# Miniprotein binder variants against a DUF7344 domain-containing protein

Target, DUF7344 domain-containing protein: MGKTSSTFDSILDLCRDQHRRIVLATLAAEQRSVTLHDLTQSVLKYNHQTAPAKASEDVLTEIRRSLHHKHLPKLASAGLVTYDPDRRVVEPTEQFEQAQPTVSTILDADPTLETPVEL

Starting binder: LRLNPVVEIFNGHIYYYLYYSLETGEVIRDEGFPDPDPGELEVFIRVNRQKGDLHEAFIYDDYGNLLFETSSFSLEEVLEDVAAFLEAQ

Here is the predicted structure of the unmutated complex.
């Protein structure tokens, strides 16, 4: 990673994962705090799942687990969000707002975010 | 297994993030919390400092697939499970 441009490089690294891109897109659209549940639903919608309800429950559980243990902590460590793991609440930070020109450019180029599927 | 984590603390939960190189067999620590490079496993350990809650660990490959998970009221058991999994790689 580039040492002298760690903010830009950090944003690129965070945006490597499609689930983290969906989190960032959700926060940008809501511009307020959201819950882990809300984010899990958003990730599910973007992934166009057509599996039976039981399979959707297994996918939902894995999405929630990865957000809770991996993706939200990574976003928080980078300073883009605060995450309260007991309340399961995610809030954008001032740094998130400052990063929006870069983040929005990346998200606009992401074909996987063009059309969420209703579940 | 030595823990040199990037640490986030929220209401008594401590998150340790470690990377393990399949090529070298070494545990790697990197500030900034990047995703794993090809050939690295990503290890997450959640330590609960409050009584009565489980400590947890999750290991993902470099594509984000969950390879291993464990939990115990004993942090030592969680760490032993993680070490055993990594040594088997």
């Amino acid at each position: 990673m580039g040492k002298t441009s760690s903010t830009f490089d950090s944003i690129l690294d965070l945006c490597r994962d499609q689930h983290r891109r969906i989190v960032l897109a959700t926060l940008a659209a809501e511009q307020r705090s959201v819950t882990l549940h809300d984010l899990t639903q958003s990730v599910l919608k973007y992934n166009h799942q057509t599996a039976p309800a039981k399979a959707s429950e297994d996918v939902l559980t894995e999405i929630r687990r990865s957000l809770h243990h991996k993706h939200l902590p990574k976003l928080a460590s980078a300073g883009l969000v605060t995450y309260d793991p007991d309340r399961r609440v995610v809030e954008p930070t001032e740094q998130f707002e400052q990063a929006q020109p870069t983040v929005s450019t990346i998200l606009d180029a992401d074909p996987t975010l063009e059309t969420p599927v209703e579940l | 297994l030595r823990l040199n984590p990037v640490v986030e603390i929220f209401n008594g939960h401590i998150y340790y993030y470690l990377y393990y190189s399949l090529e070298t067999g070494e545990v790697i620590r990197d500030e900034g919390f990047p995703d794993p490079d090809p050939g690295e496993l990503e290890v997450f350990i959640r330590v609960n400092r409050q009584k009565g809650d489980l400590h947890e660990a999750f290991i993902y490959d470099d594509y984000g697939n969950l390879l291993f998970e464990t939990s115990s009221f004993s942090l030592e058991e969680v760490l032993e499970d993680v070490a055993a999994f990594l040594e088997a790689q």

All structures and binding changes here are computed predictions, not measurements.

## 1. Asp35→Trp

If the binder is given Asp35→Trp, it is predicted to bind worse. This loop aspartate forms salt bridges with the target's Arg20 and Lys74. A bulky, neutral tryptophan cannot replace them, which may be why the mutant has no reliable placement. The starting binder remains the template.

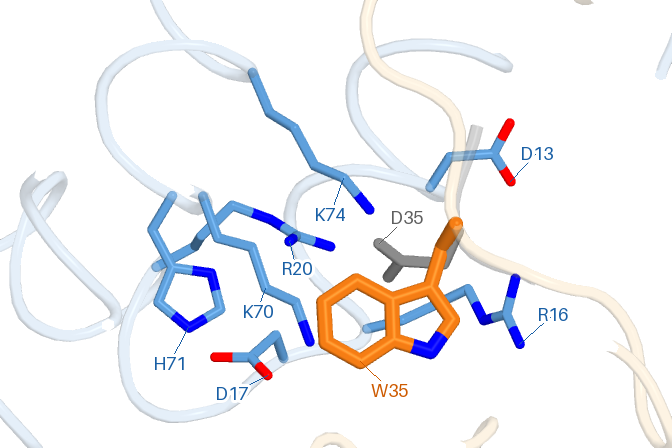
Asp35→Trp overlaid on the earlier pose, with the old side chain gray, the new one orange and target residues, including Arg20 and Lys74, blue. Dashes in these pictures mark polar contacts in a single prediction; the text goes by what most predictions agree on, which may be fewer bonds.

## 2. Tyr60→Phe and Leu66→Phe

Following Tyr60→Phe and Leu66→Phe, the complex shows improved predicted binding. Strand position 60 loses its hydroxyl and moves from target Lys70 to Arg65 and Ser66. Loop residue Phe66 rests against the same arginine, which leucine only grazed. Aromatic packing around it may help, though neither swap is isolated. This mutant becomes the template.

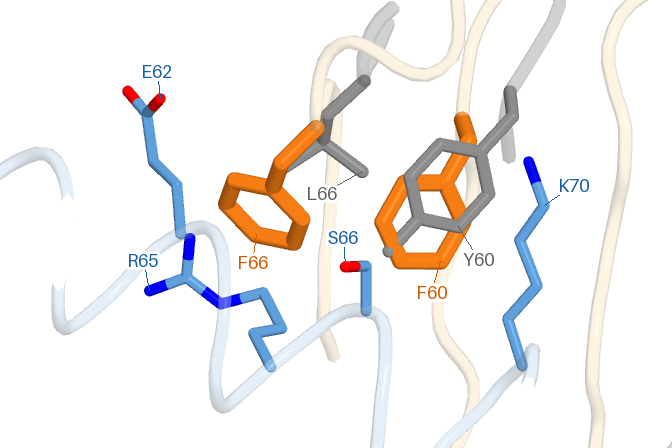
Tyr60→Phe and Leu66→Phe near target Arg65, Ser66 and Lys70.

## 3. Pro34→Tyr

In mutant Pro34→Tyr, predicted binding is preserved. The loop keeps its backbone hydrogen bond to target Lys74, and the new ring reaches target Asp13. Neighboring binder Phe33 loses its packing against target Leu14 and Lys74, perhaps cancelling the gain. The template stays.

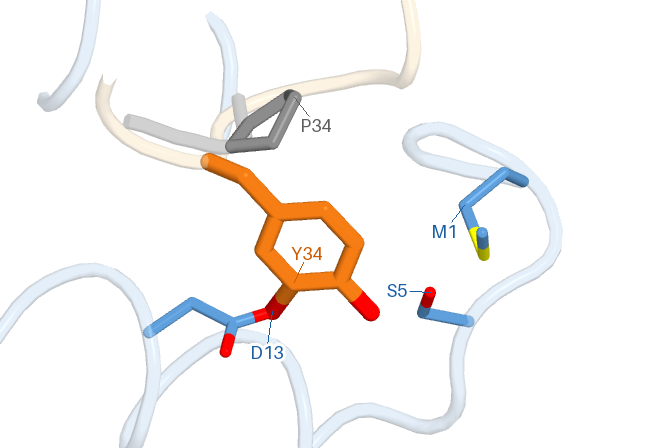
Pro34→Tyr with target Met1, Ser5 and Asp13.

## 4. Glu56→Val and Phe66→Tyr

All told, the variant with Glu56→Val and Phe66→Tyr is expected to bind no differently. Strand position 56 gives up only a faint contact with target His69, and tyrosine covers target Arg65 as phenylalanine did. The binder shifts without net benefit, and neither swap is kept.

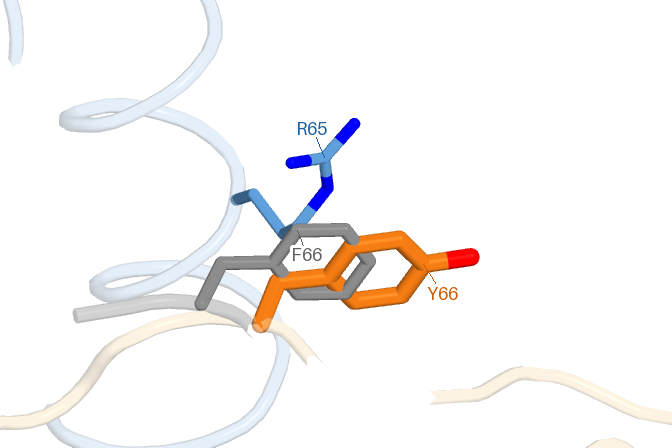
Phe66→Tyr beside target Arg65.

## 5. Phe10→Met and Phe33→Ile

Given Phe10→Met and Phe33→Ile, the binder is expected to bind about as well. Strand position 10 trades target Pro85 for Tyr83 while retaining Asp84. The Phe33 ring lay against target Leu14, Lys74, Ser77 and Ala78, whereas isoleucine just brushes Lys74. A new hydrogen bond from binder Asn11 to target Asp84 may compensate. The template is unchanged.

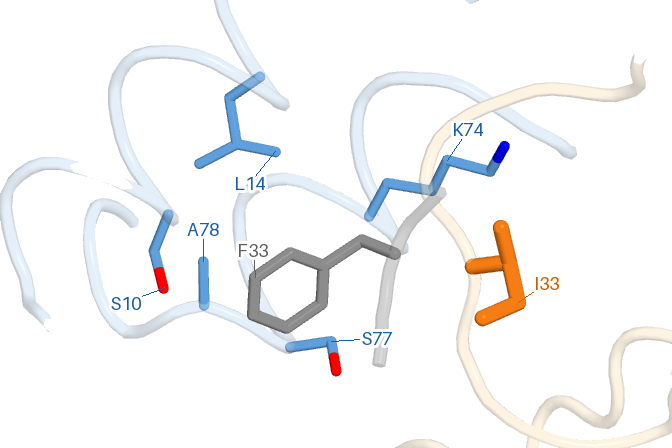
Phe33→Ile near target Leu14, Lys74, Ser77 and Ala78.

## 6. Phe33→Val and Phe60→Asp

Following Phe33→Val and Phe60→Asp, modelled binding is essentially unchanged. Val33 makes no lasting target contact, while Asp60 replaces packing against target Arg65 and Ser66 with salt bridges to Arg65 and Lys70. Charge pairing on this basic helix plausibly offsets the lost rings. Neither swap is retained.

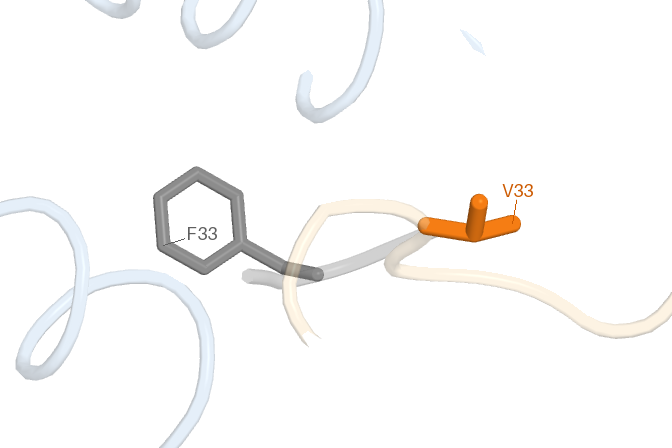
Phe33→Val, with the old binder overlaid on the new pose and no target residue close enough to draw.

## 7. Glu42→Asp and Glu56→Thr

In the mutant with Glu42→Asp and Glu56→Thr, predicted binding is greatly diminished, and no dependable pose emerges. Glu42 reaches from its strand to form salt bridges with target Lys70 and Lys74, and aspartate may be too short for this. Position 56 tolerated valine, which points toward Asp42 as the cause without proving it. The template stays.

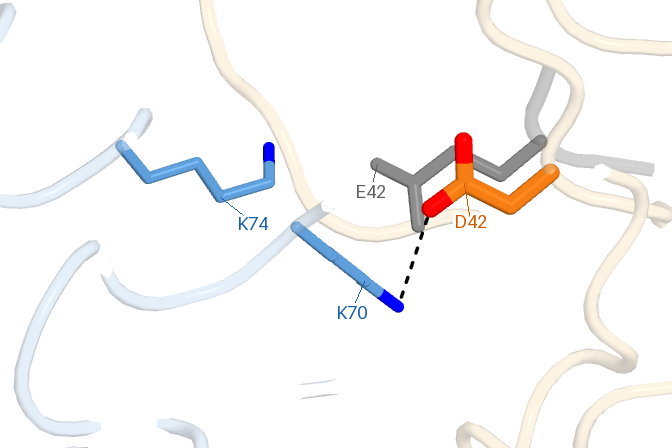
Glu42→Asp with target Lys70 and Lys74.

## 8. Asp35→Trp and Phe60→His

All told, the variant with Asp35→Trp and Phe60→His is predicted to bind far more weakly. It cannot be placed with confidence. Trp35 again removes the charge that paired with target Arg20 and Lys74, while the more polar His60 may also disturb packing against target Arg65 and Ser66. Both swaps are dropped.

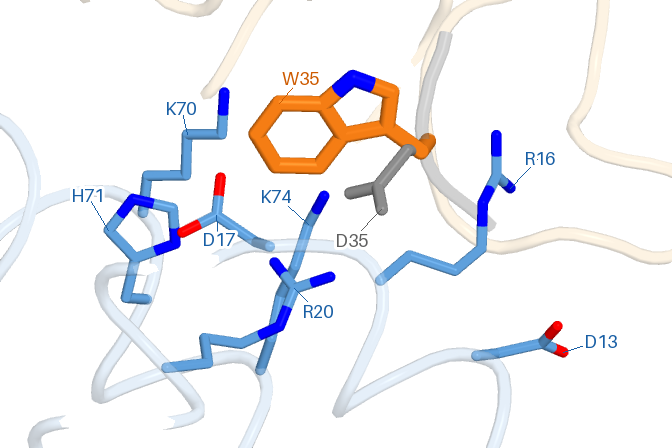
Asp35→Trp overlaid on the earlier pose, near target Arg16, Arg20 and Lys74.

## 9. Phe10→Ile

If the binder is given Phe10→Ile, it is predicted to bind far better. The pose shifts, and position 10 leaves target Asp84 and Pro85 for Ala76 and Ser77, where a compact, branched side chain seems to suit the small helix residues. Binder Asn11 now meets target Thr82 and hydrogen-bonds to the Tyr83 backbone, although binder His13 and Tyr17 each lose a hydrogen bond. This mutant becomes the template.

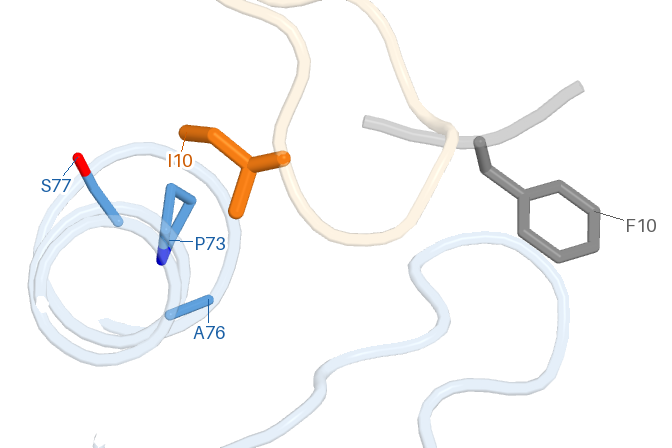
Phe10→Ile near target Pro73, Ala76 and Ser77, with the old binder overlaid on the new pose.

## 10. Glu8→Lys

Following Glu8→Lys, the complex shows improved computed binding. This strand position loses its hydrogen bond to target Ser77, so the benefit is probably indirect. Binder Arg46 gains packing against target Pro85 and a salt bridge with Asp86. Target Lys74 gains contact with binder Phe44 but loses its bridge to binder Asp35. Lys8 joins the template.

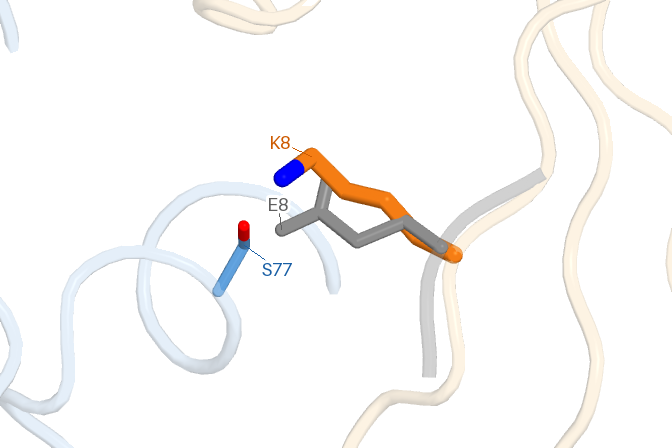
Glu8→Lys beside target Ser77.

## 11. Phe44→Ile

In mutant Phe44→Ile, predicted binding is sharply diminished. The ring on this strand spans target Lys70 and Lys74, while isoleucine reaches only Lys70. Binder Ile10 also loses target Ser77, and binder Asn11 loses target Thr82 and Tyr83, suggesting that the disturbance spreads. The template stays.

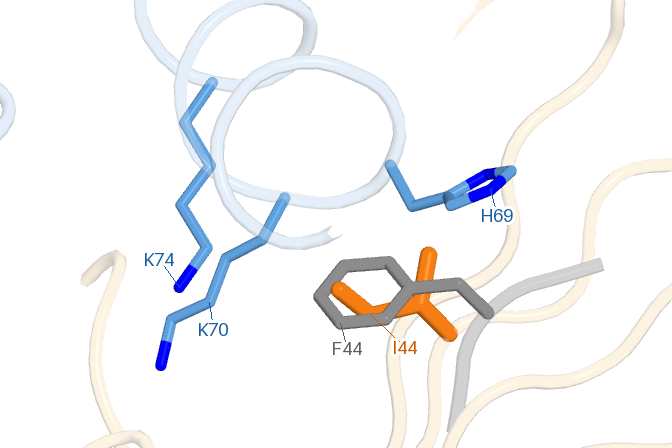
Phe44→Ile near target His69, Lys70 and Lys74.

## 12. Gln50→Arg

All told, the Gln50→Arg variant is expected to bind no differently. Either side chain lies against target Asp86, and arginine adds a hydrogen bond to its backbone. Such a bond between loops may gain little in competition with water. The swap is not kept.

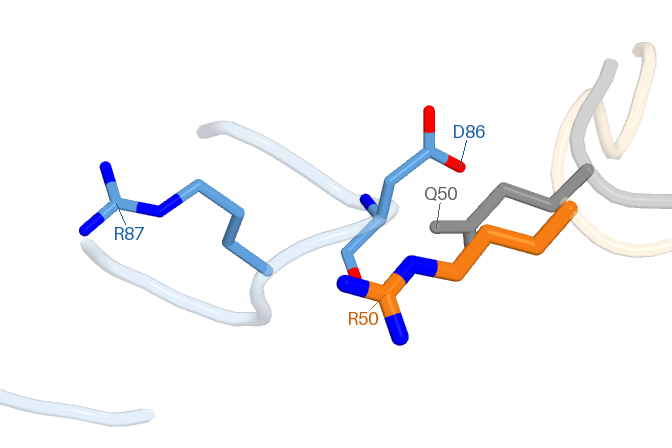
Gln50→Arg with target Asp86 and Arg87.

## 13. Asn48→Gly

Given Asn48→Gly, the binder is expected to bind worse. Asn48 only skims target Asp86, but with glycine both that contact and the packing of binder Gln50 on the same aspartate disappear. Glycine may loosen the strand that supports the Gln50 loop. The template keeps Asn48.

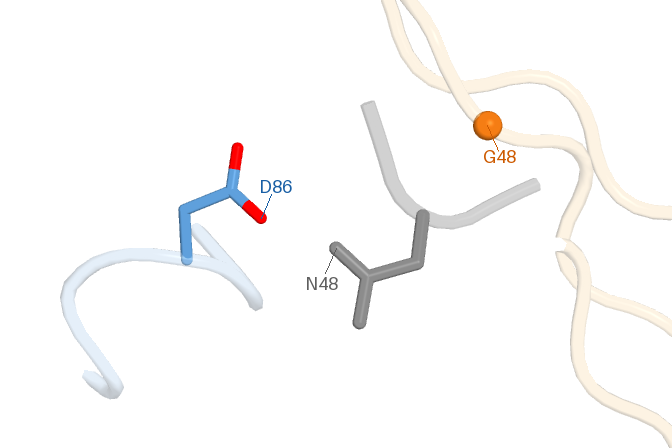
Asn48→Gly near target Asp86.

## 14. Val7→Lys and Phe44→Ile

Following Val7→Lys and Phe44→Ile, the complex shows improved predicted binding. Ile44 again keeps target Lys70 and loses Lys74, while binder Phe60 moves from target Arg65 to Lys70. Ile44 alone was strongly unfavorable in this same template, so Lys7 makes the difference. The contacts do not explain how, since neither residue at strand position 7 steadily touches the target. Both swaps enter the template.

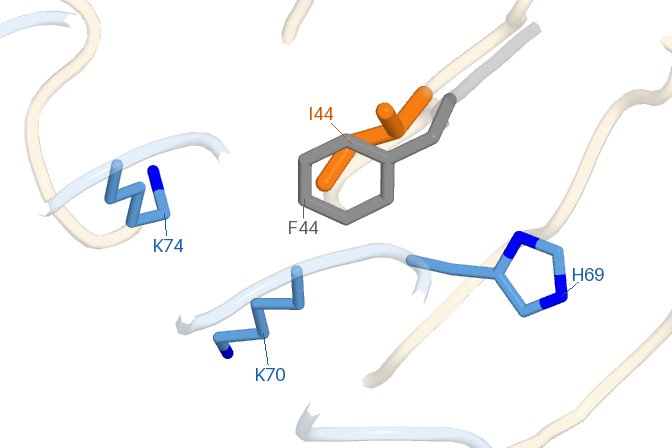
Phe44→Ile in the double mutant, with target His69, Lys70 and Lys74.

## 15. Asn48→Asp

In mutant Asn48→Asp, modelled binding is preserved, despite a new negative charge close to target Asp86. Together with the glycine result, this suggests that having a side chain here matters more than its charge. The template is unchanged.

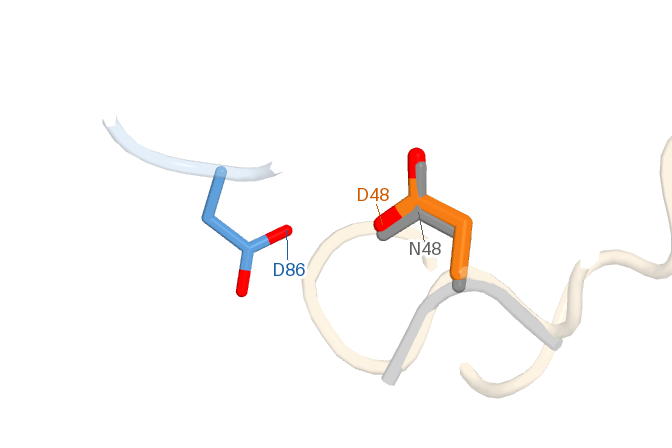
Asn48→Asp beside target Asp86.

## 16. Lys8→Gln and Phe60→Thr

All told, the variant with Lys8→Gln and Phe60→Thr is predicted to bind much more weakly. Gln8 settles against target Ser77, but small Thr60 hardly reaches target Lys70, where the ring covered both His69 and Lys70. The binder shifts, and its Ile10, Asn11 and Phe33 each lose a contact. Either swap could be responsible, and neither is kept.

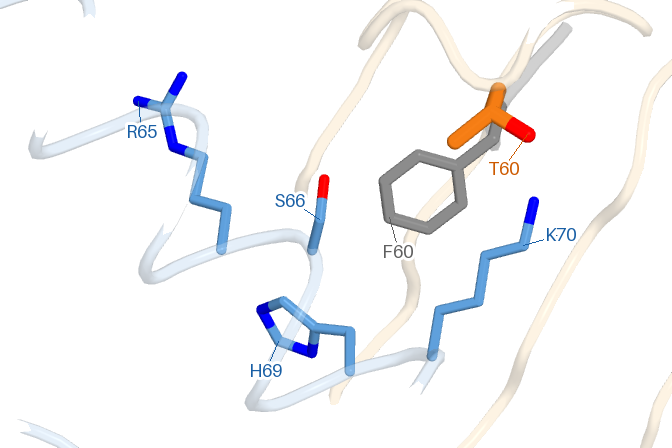
Phe60→Thr near target Arg65, Ser66, His69 and Lys70.

## 17. Asp30→Arg and Arg46→Phe

If the binder is given Asp30→Arg and Arg46→Phe, it is predicted to bind about the same. Loop position 30 has no stable target contact either way. Phe46 keeps the packing against target Pro85 but forfeits the salt bridge to Asp86, perhaps balanced by binder Asp35 regaining target Lys74. The template stays.

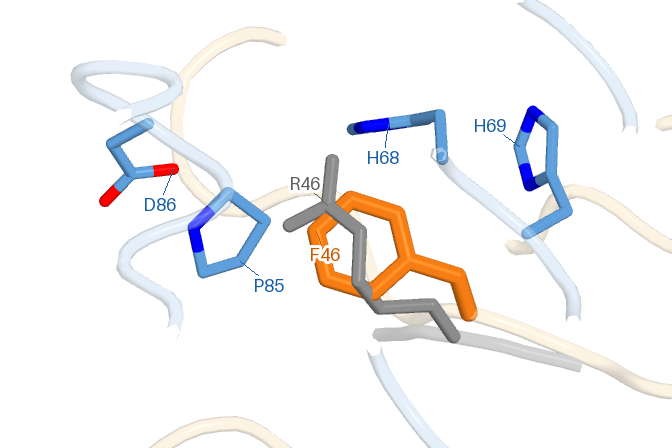
Arg46→Phe with target His68, His69, Pro85 and Asp86.

## 18. Glu23→Lys and Tyr63→Arg

Following Glu23→Lys and Tyr63→Arg, predicted binding is essentially unchanged. Neither loop position engages the target consistently before or after, which probably explains why the added positive charge matters little. Neither swap is carried forward.

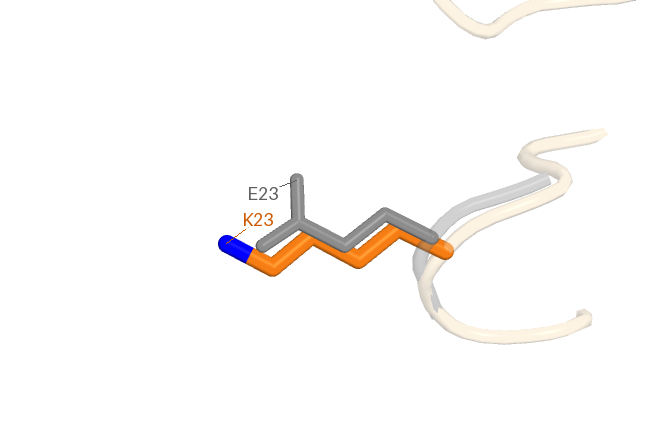
Glu23→Lys, with no target residue close enough to draw.

## What the predictions favor

Mutant 14 is the best overall and is predicted to bind far better than the start. It carries Val7→Lys, Glu8→Lys, Phe10→Ile, Phe44→Ile, Tyr60→Phe and Leu66→Phe.

Final binder: LRLNPVKKIINGHIYYYLYYSLETGEVIRDEGFPDPDPGELEVIIRVNRQKGDLHEAFIFDDYGNFLFETSSFSLEEVLEDVAAFLEAQ

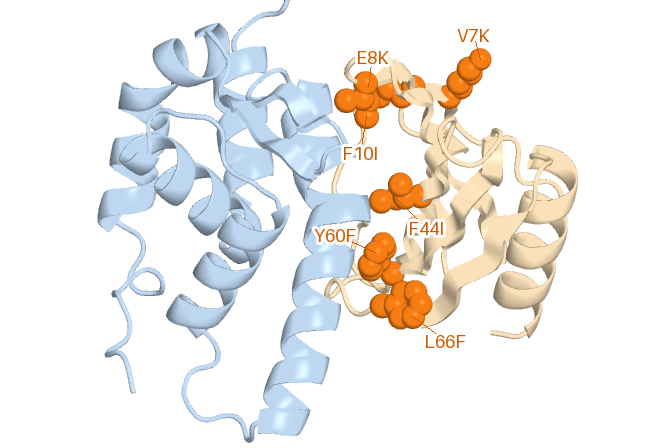
The final complex, with the target pale blue, the binder pale orange and side chains that differ from the start as orange spheres.

The predictions favor acidic binder residues facing the target's basic patch: Asp35 for target Arg20, and Glu42 for target Lys70 and Lys74. They also favor compact Ile10 against target Pro73, Ala76 and Ser77, with binder Asn11 hydrogen-bonding to the target's Tyr83 backbone.

Binder rings at 58, 60 and 66 cover target Arg65, His69 and Lys70, although Asp60 is tolerated alongside Val33. Binder His13, Arg46 and Gln50 meet the target's Pro85–Asp86 loop, with room for substitution at 46 and 50. Binder lysines at 7 and 8 appear to help indirectly.

The binder changes that the predictions disfavor are Trp35, Gly48, Ile44 without Lys7, Asp42 paired with Thr56, and Gln8 paired with Thr60.